Target, a t-SNARE coiled-coil homology domain-containing protein: MSEVEKTQLDYFRDVTSQLKEMRHYAQNNTETLSAQWLAFDAGEYKHKEFADQINTLLNEQGKLLDNIDATIQNIDIEINHQEQES

Starting design, a 94-residue minibinder: SERITAEELRRIVLRFAGFKSARDFDAKDIVYLLKKNKVVRRQFARIAERVEDEEVKRELERLLDAVEGGADDEELERLALSLMRAIERAVERE

In silico complex, binder last:
Amino acid sequence: MSEVEKTQLDYFRDVTSQLKEMRHYAQNNTETLSAQWLAFDAGEYKHKEFADQINTLLNEQGKLLDNIDATIQNIDIEINHQEQES
Amino acid sequence: SERITAEELRRIVLRFAGFKSARDFDAKDIVYLLKKNKVVRRQFARIAERVEDEEVKRELERLLDAVEGGADDEELERLALSLMRAIERAVERE
């Protein structure tokens, strides 16, 4: 059984798959951080400074999600372009 | 694009507010989150685009539009409850 070297398109597909996995974890982080923010901002464990710090993390995860989606889209566009040219 | 089932959406909504189960659901907490945290509101809008069930999608969009439109808390709470009822109906269908 011979090893087949990975093509560029195969690697592009691998990266989009890995990014989708990272997106899943970032979405889970956002859910957890939201609950923490609510608890610190208005809930049983009210603490304004910690609520502000958690909200910063929420913003960072949201930006990561947006950037992951954009990167996946760009890679998919290039995959489709190359598939049409071959 | 990735689709979100009603069961997945139920879990997501509960997790955003830290509810351990649907029995702990409190519309006031959901309304507070959506009114006071624009990052959470944006995430719900992203989720709405991916919801499979048409009734649930419509209910979520109605709630988000009402938040953006400045509806009062009583109306927002009614819409949040309506959304959760739609989610439960959709879970039963799945």
């Amino acid at each position: 059984m011979s090893e087949v070297e990975k093509t560029q398109l195969d690697y592009f597909r691998d990266v989009t798959s890995q990014l989708k996995e990272m997106r899943h974890y970032a979405q889970n982080n956002t859910e957890t951080l939201s609950a923490q923010w609510l608890a610190f901002d208005a809930g049983e464990y009210k603490h304004k400074e910690f609520a502000d710090q958690i909200n910063t993390l929420l913003n960072e995860q949201g930006k990561l999600l947006d950037n992951i989606d954009a990167t996946i889209q760009n890679i998919d566009i290039e995959i489709n372009h190359q598939e049409q040219e071959s | 694009s990735e689709r979100i089932t009603a069961e997945e959406l139920r879990r997501i909504v509960l997790r955003f507010a830290g509810f351990k189960s649907a029995r702990d659901f409190d519309a006031k907490d959901i309304v507070y989150l959506l009114k006071k945290n624009k990052v959470v509101r944006r995430q719900f809008a992203r989720i709405a685009e991916r919801v499979e069930d048409e009734e649930v999608k419509r209910e979520l969009e109605r709630l988000l539009d009402a938040v953006e439109g400045g509806a009062d808390d009583e109306e927002l709470e009614r819409l949040a409850l309506s959304l959760m009822r739609a989610i439960e109906r959709a879970v039963e269908r799945e």

The site is a mostly helical surface, with a hydrophobic patch at target W37 and L38 and acidic side chains at E31, D41, D66 and D69. In the starting design, binder helix 1 lies against target T30, E31, S34 and A35. Helix 2 covers the hydrophobic patch, and helix 3 runs along the target from L58 to D69.

Every structure here, and every gain, loss or tie, is a computational estimate rather than a measurement. Mutations are always in the binder, and each variant is built on and compared with the template, meaning the best design so far.

All told, the E2R plus Y32F variant is predicted to bind the target much more weakly, so the starting design remains the template. Binder E2 forms a salt bridge with target R23, while binder Y32 rests against target W37, L38, D41 and A42 and hydrogen-bonds to D41. The variant cannot be placed reliably on the target, leaving no new contacts to inspect. Arginine would bring a positive charge toward target R23, and phenylalanine lacks the hydroxyl for the hydrogen bond, so either could be responsible.

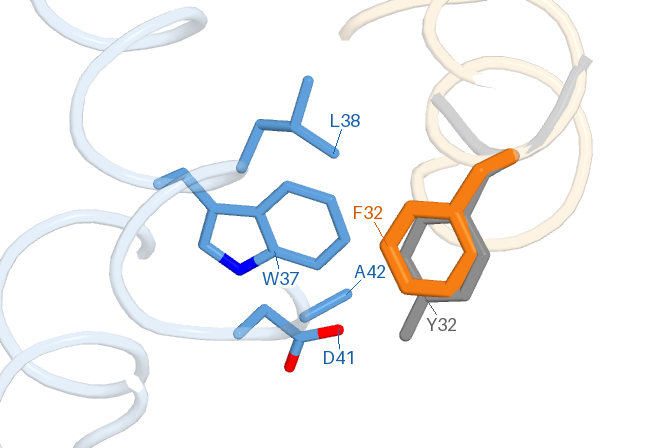
Y32F with the variant laid onto the earlier design's pose, showing the old side chain in gray, the new one in orange, and target W37, L38, D41 and A42 in blue. These views use one predicted model apiece and draw its polar contacts as dashes; only those that persist from model to model count as bonds in the text.

When R15W is modeled, the complex is destabilized, and the mutation is left behind. On binder helix 1, R15 lies against target E31 and pairs with its charge. Tryptophan still touches that glutamate but cannot form the salt bridge, which suggests that bulk is a poor substitute for a polar interaction here.

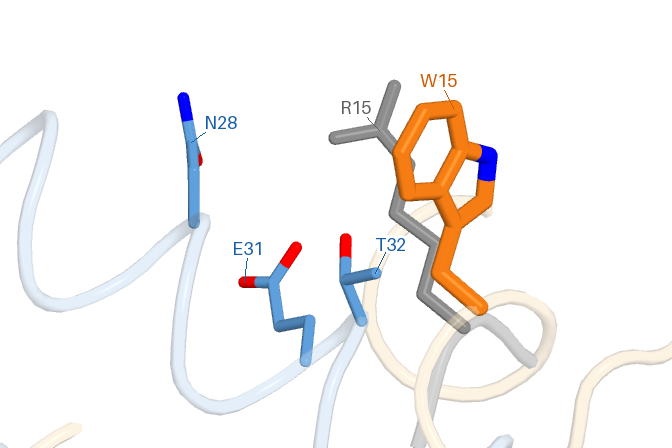
R15W beside target N28, E31 and T32.

The prediction for E2D with R15N: affinity-enhancing, and this pair becomes the template. Binder D2 keeps the salt bridge to target R23 on a side chain one carbon shorter. Binder N15 stays against target E31, with a hydrogen bond replacing the salt bridge. Shorter side chains have less freedom to lose on binding, which may help, but neither mutation can be credited separately.

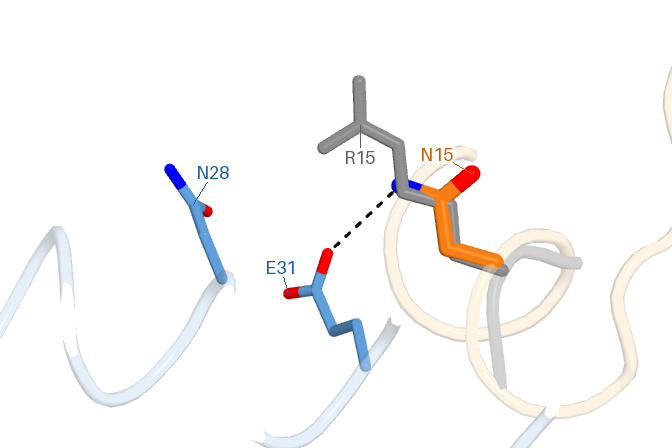
R15N beside target N28 and E31.

The V39P plus R50F variant brings no real gain or loss in predicted binding and is not carried forward. Proline sits against target L58 and N59, as valine does. Binder R50 lies close to the like charge of target R23, and phenylalanine removes that pairing while only grazing target D69. Elsewhere, binder V40 meets target L58 and binder R46 trades its salt bridge with target D66 for a hydrogen bond to target Q27, which binder I47 no longer touches. These changes may simply offset one another.

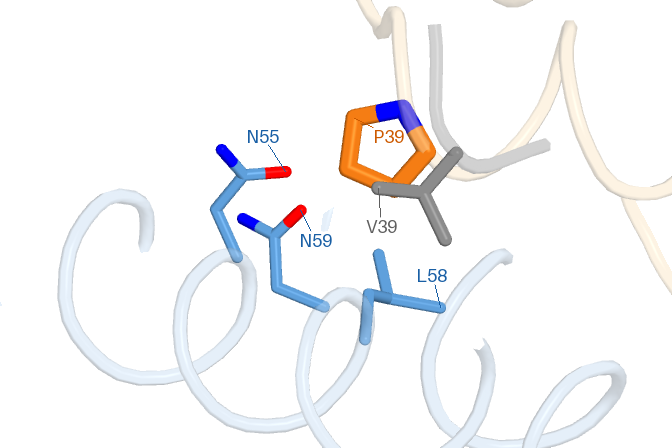
V39P with target N55, L58 and N59.

Overall, the R46N variant is expected to bind much like the template, which stays. On binder helix 3, R46 leans on target L65 and forms salt bridges with D66 and D69. Asparagine replaces all of that with a hydrogen bond to D66, while binder Y32 settles against target D41. The salt bridges may be worth less than they look, as often happens where water competes for the charges.

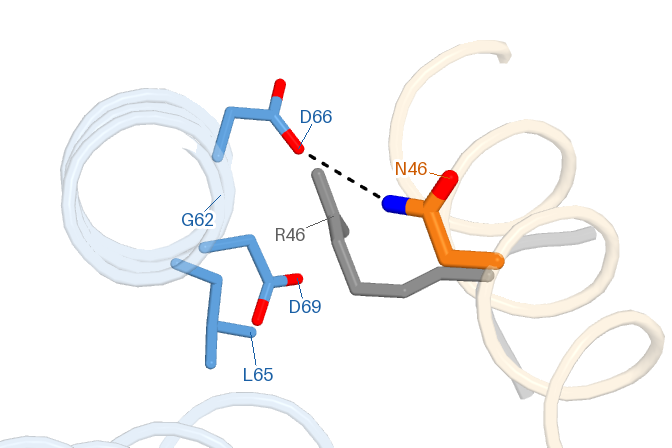
R46N with target G62, L65, D66 and D69.

When V91A is modeled, the complex is essentially unaffected, and valine stays. This position is on binder helix 5, where neither side chain makes lasting contact with the target, so a tie is unsurprising.

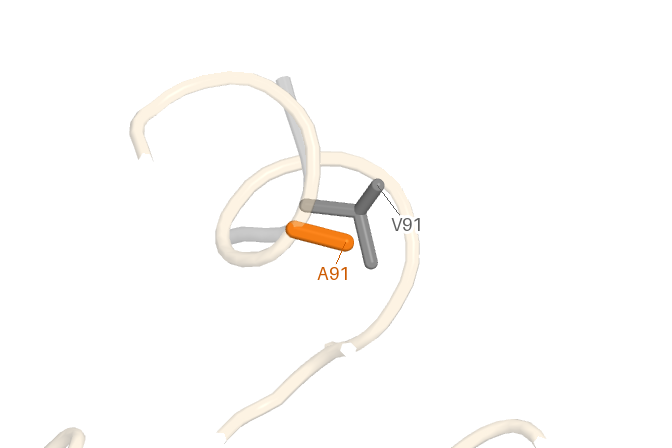
V91A, with no target residue near enough to draw.

The computed verdict on D2V with Y32E: strongly affinity-reducing, and neither is kept. The variant has no dependable bound arrangement, so any explanation rests on the template. Valine cannot keep binder D2's salt bridge to target R23. Glutamate removes the ring that covers target W37, L38 and A42, and would put a negative charge near D41. Both variants that alter binder positions 2 and 32 together fare badly, without revealing which position matters more.

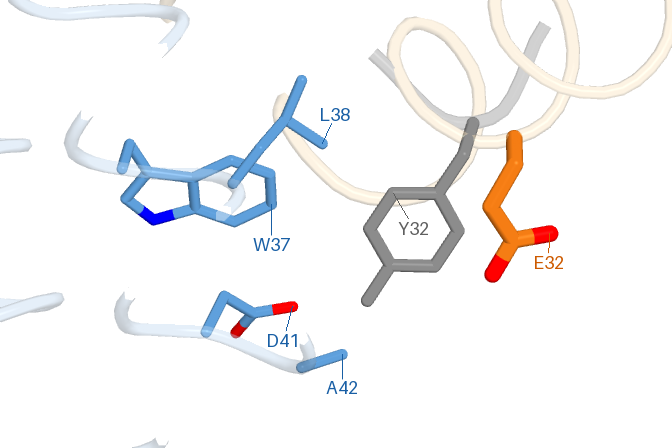
Y32E with target W37, L38, D41 and A42.

The A27P plus R46K variant comes out about even in predicted binding, leaving the template as it is. Binder position 27, in helix 2, has no persistent target contact as either alanine or proline. Lysine at binder 46 preserves the salt bridges to target D66 and D69, though not the contact with L65. That fits the tolerance already seen with asparagine.

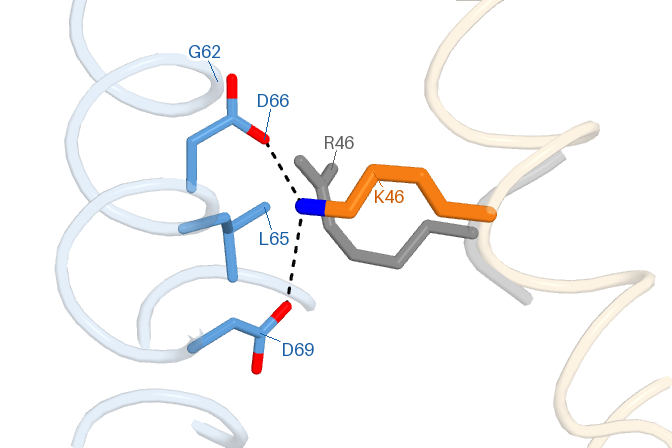
R46K with target G62, L65, D66 and D69.

All told, the N15V variant is predicted to bind far more weakly, so asparagine stays. Valine still touches target E31 but cannot hydrogen-bond to it, and binder L33 also loses contact with target L38. Together with the tryptophan result, this suggests that binder position 15 needs a suitable polar partner for the glutamate. Covering a carboxylate with hydrocarbon displaces water and offers little in return.

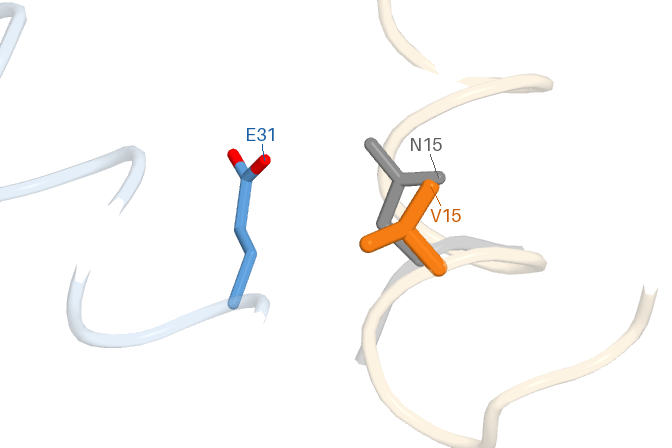
N15V beside target E31.

When R10Y and Y32R are modeled together, the complex is destabilized, and the pair is dropped. Binder position 10, in helix 1, has no steady hold on the target before or after. Arginine at binder 32 keeps contact with target W37 and forms a salt bridge with D41, but gives up L38 and A42. Other contacts shuffle too, with binder I12 leaving target E31 and binder L33 reaching target S34. Poorer coverage of the hydrophobic patch is a plausible cause, although Y32R is not tested alone.

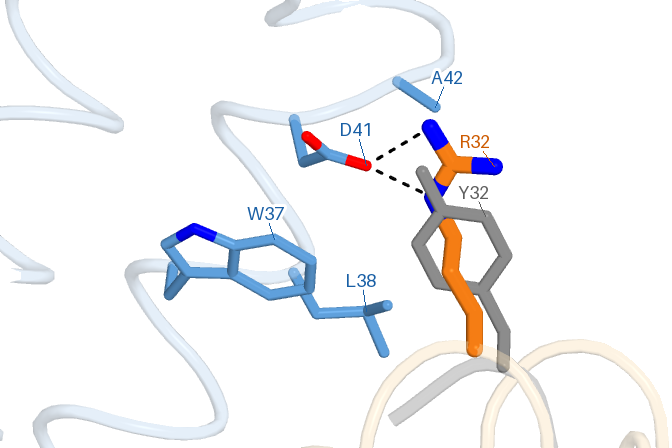
Y32R with target W37, L38, D41 and A42.

The prediction for F16T: roughly affinity-neutral, so the template keeps phenylalanine. On binder helix 1, the F16 ring lies across target T30, E31 and S34. Threonine loses that packing, but the backbone hydrogen bonds to target S34 and A35 survive. The main chain may therefore be what counts most at this position.

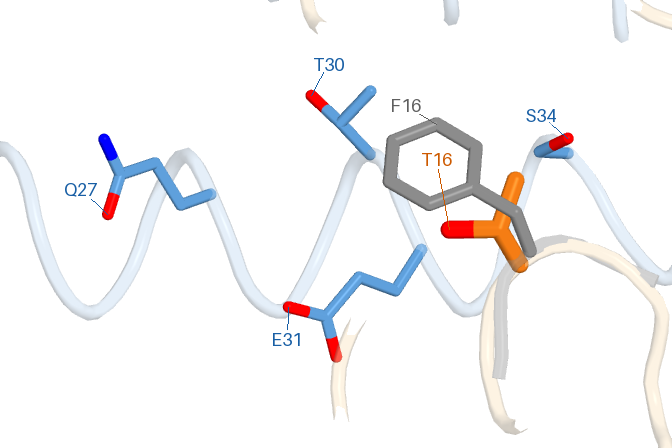
F16T with target Q27, T30, E31 and S34.

The A17H variant is one to drop, as it is predicted to bind worse. Alanine and histidine at this helix 1 position both only brush target A35 and L38. The contacts do not explain the loss.

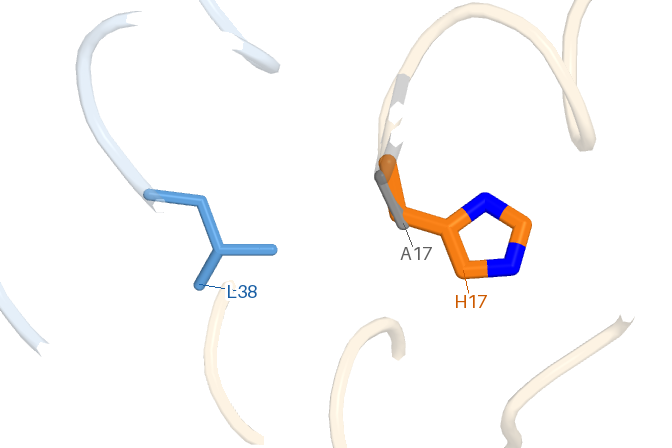
A17H beside target L38.

On balance, the V39T variant is predicted to bind more strongly, and it becomes the template, with D2 and N15 carried along. Threonine has nearly the shape of valine, with a hydroxyl in place of a methyl group. From binder helix 3 it keeps the fit against target L58 and N59 and adds a hydrogen bond to N59.

Further along that helix, binder Q43 gains hydrogen bonds to target D66 and the backbone of G62. Binder R46 exchanges its salt bridge with target D66 for a hydrogen bond to target Q27, which binder I47 stops touching. The R46 and I47 changes also appear in the neutral V39P plus R50F variant, so the new bonds from binder T39 and Q43 are the likelier source of the gain.

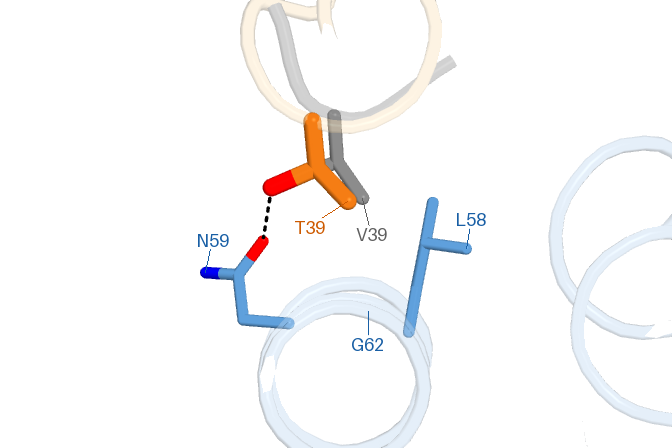
V39T with target L58, N59 and G62.

Modeling S82D leaves the complex about as stable as before, and the mutation is not adopted. Neither serine nor aspartate engages the target consistently from this spot on binder helix 5, much as with position 91.

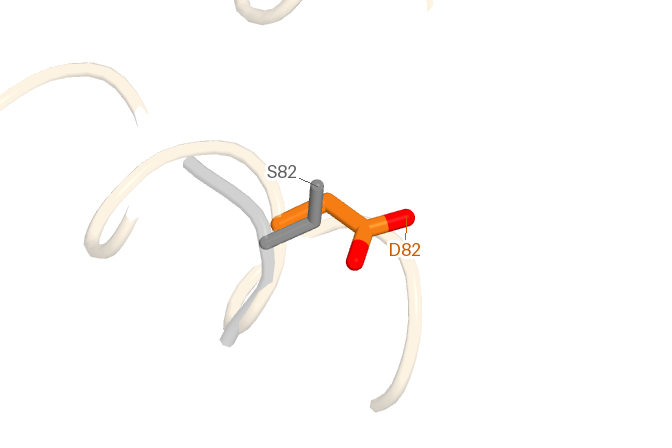
S82D, with no target residue close enough to show.

The computed verdict on K36I: sharply affinity-reducing, so lysine stays. On binder helix 2, K36 only skims target W37. With isoleucine the binder shifts on the target, and the new side chain lightly touches target E31 instead. Binder Q43 loses its hydrogen bonds to target G62 and D66, and binder F16 comes away from target T30. The damage probably comes through that shift, though lysine's slight contact does not explain why it happens.

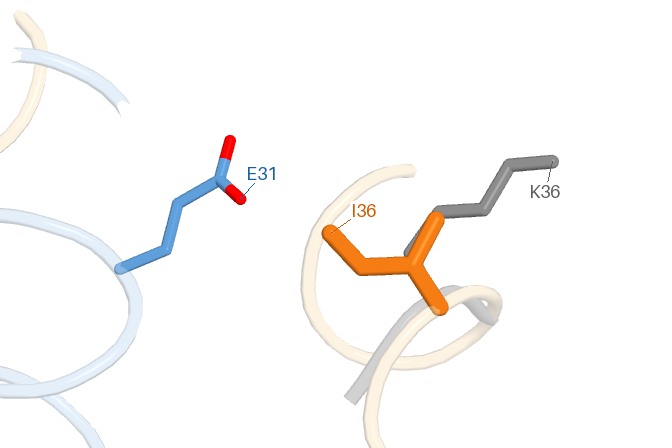
K36I near target E31, with the old binder laid onto the new pose.

The I12K variant is a draw in predicted binding, and the template is unchanged. Lysine on binder helix 1 keeps isoleucine's contact with target E31 and adds a salt bridge, while binder R46 regains its bridge to target D66. However, binder Q43 gives up its hydrogen bonds to target G62 and D66 and touches T30, which binder F16 leaves. The new charge pairs may be paid for by those losses.

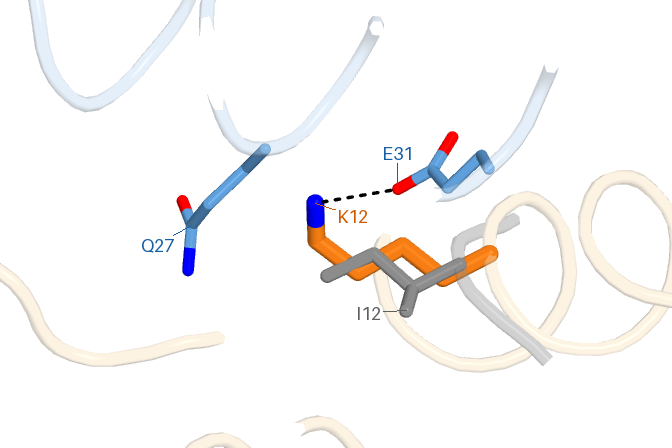
I12K with target Q27 and E31.

All told, the A17P plus R42E variant is expected to bind much more weakly and is discarded. Binder R42, on helix 3, forms a salt bridge with target D66, whereas glutamate finds no stable partner. Proline at binder 17 just grazes target A35 and could distort helix 1. Contacts from binder F16, L33 and Q43 to target T30, L38 and G62, respectively, also disappear, although binder R46 picks up target D66. Charge repulsion, helix strain or both could account for the result.

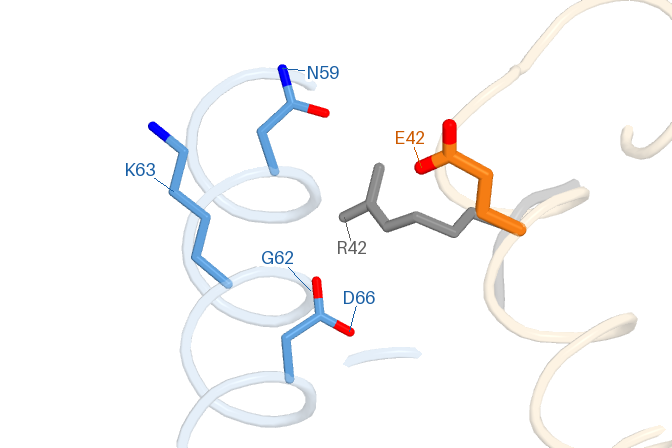
R42E with target N59, G62, K63 and D66.

The best design overall carries E2D, R15N and V39T. Its interface is modeled with confidence, and it is predicted to bind far better than the starting design.

Its sequence: SDRITAEELRRIVLNFAGFKSARDFDAKDIVYLLKKNKTVRRQFARIAERVEDEEVKRELERLLDAVEGGADDEELERLALSLMRAIERAVERE

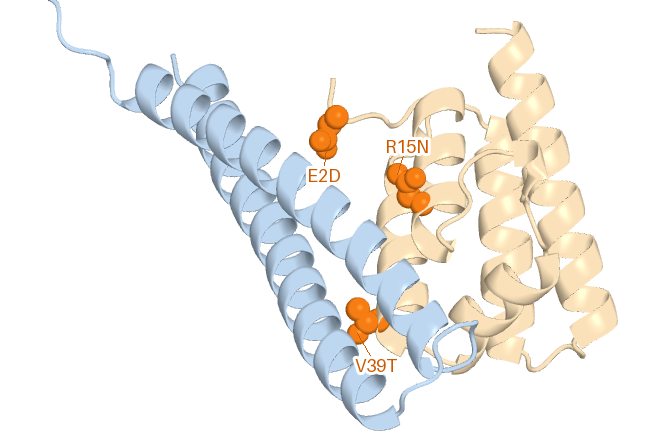
The whole final complex, with the target in pale blue, the binder in pale orange and the side chains that differ from the start as orange spheres.

Against this target, the predictions favor a covered hydrophobic patch flanked by compact hydrogen-bonding side chains. The clearest single-mutation evidence supports asparagine at binder 15, facing target E31, and threonine at binder 39, fitting against target L58 while bonding to N59. Binder D29, Y32, L33 and N37 cover target W37 and L38, with the tyrosine also bonding to D41. Tyrosine at binder 32, an acid at binder 2 facing target R23, and arginine at binder 42 facing target D66 all look worth keeping, though that evidence comes from paired mutations.

The models also favor preserving the backbone hydrogen bonds at binder 16 and the arrangement that lets binder Q43 reach target G62 and D66. They tolerate the substitutions tried at binder 16, 46, 82 and 91, and an extra salt bridge from binder 12 brings no net gain. They disfavor hydrophobic side chains at binder 15, histidine at 17 and isoleucine at 36, and probably also like charges introduced at binder 2, 32 or 42 opposite target R23, D41 or D66.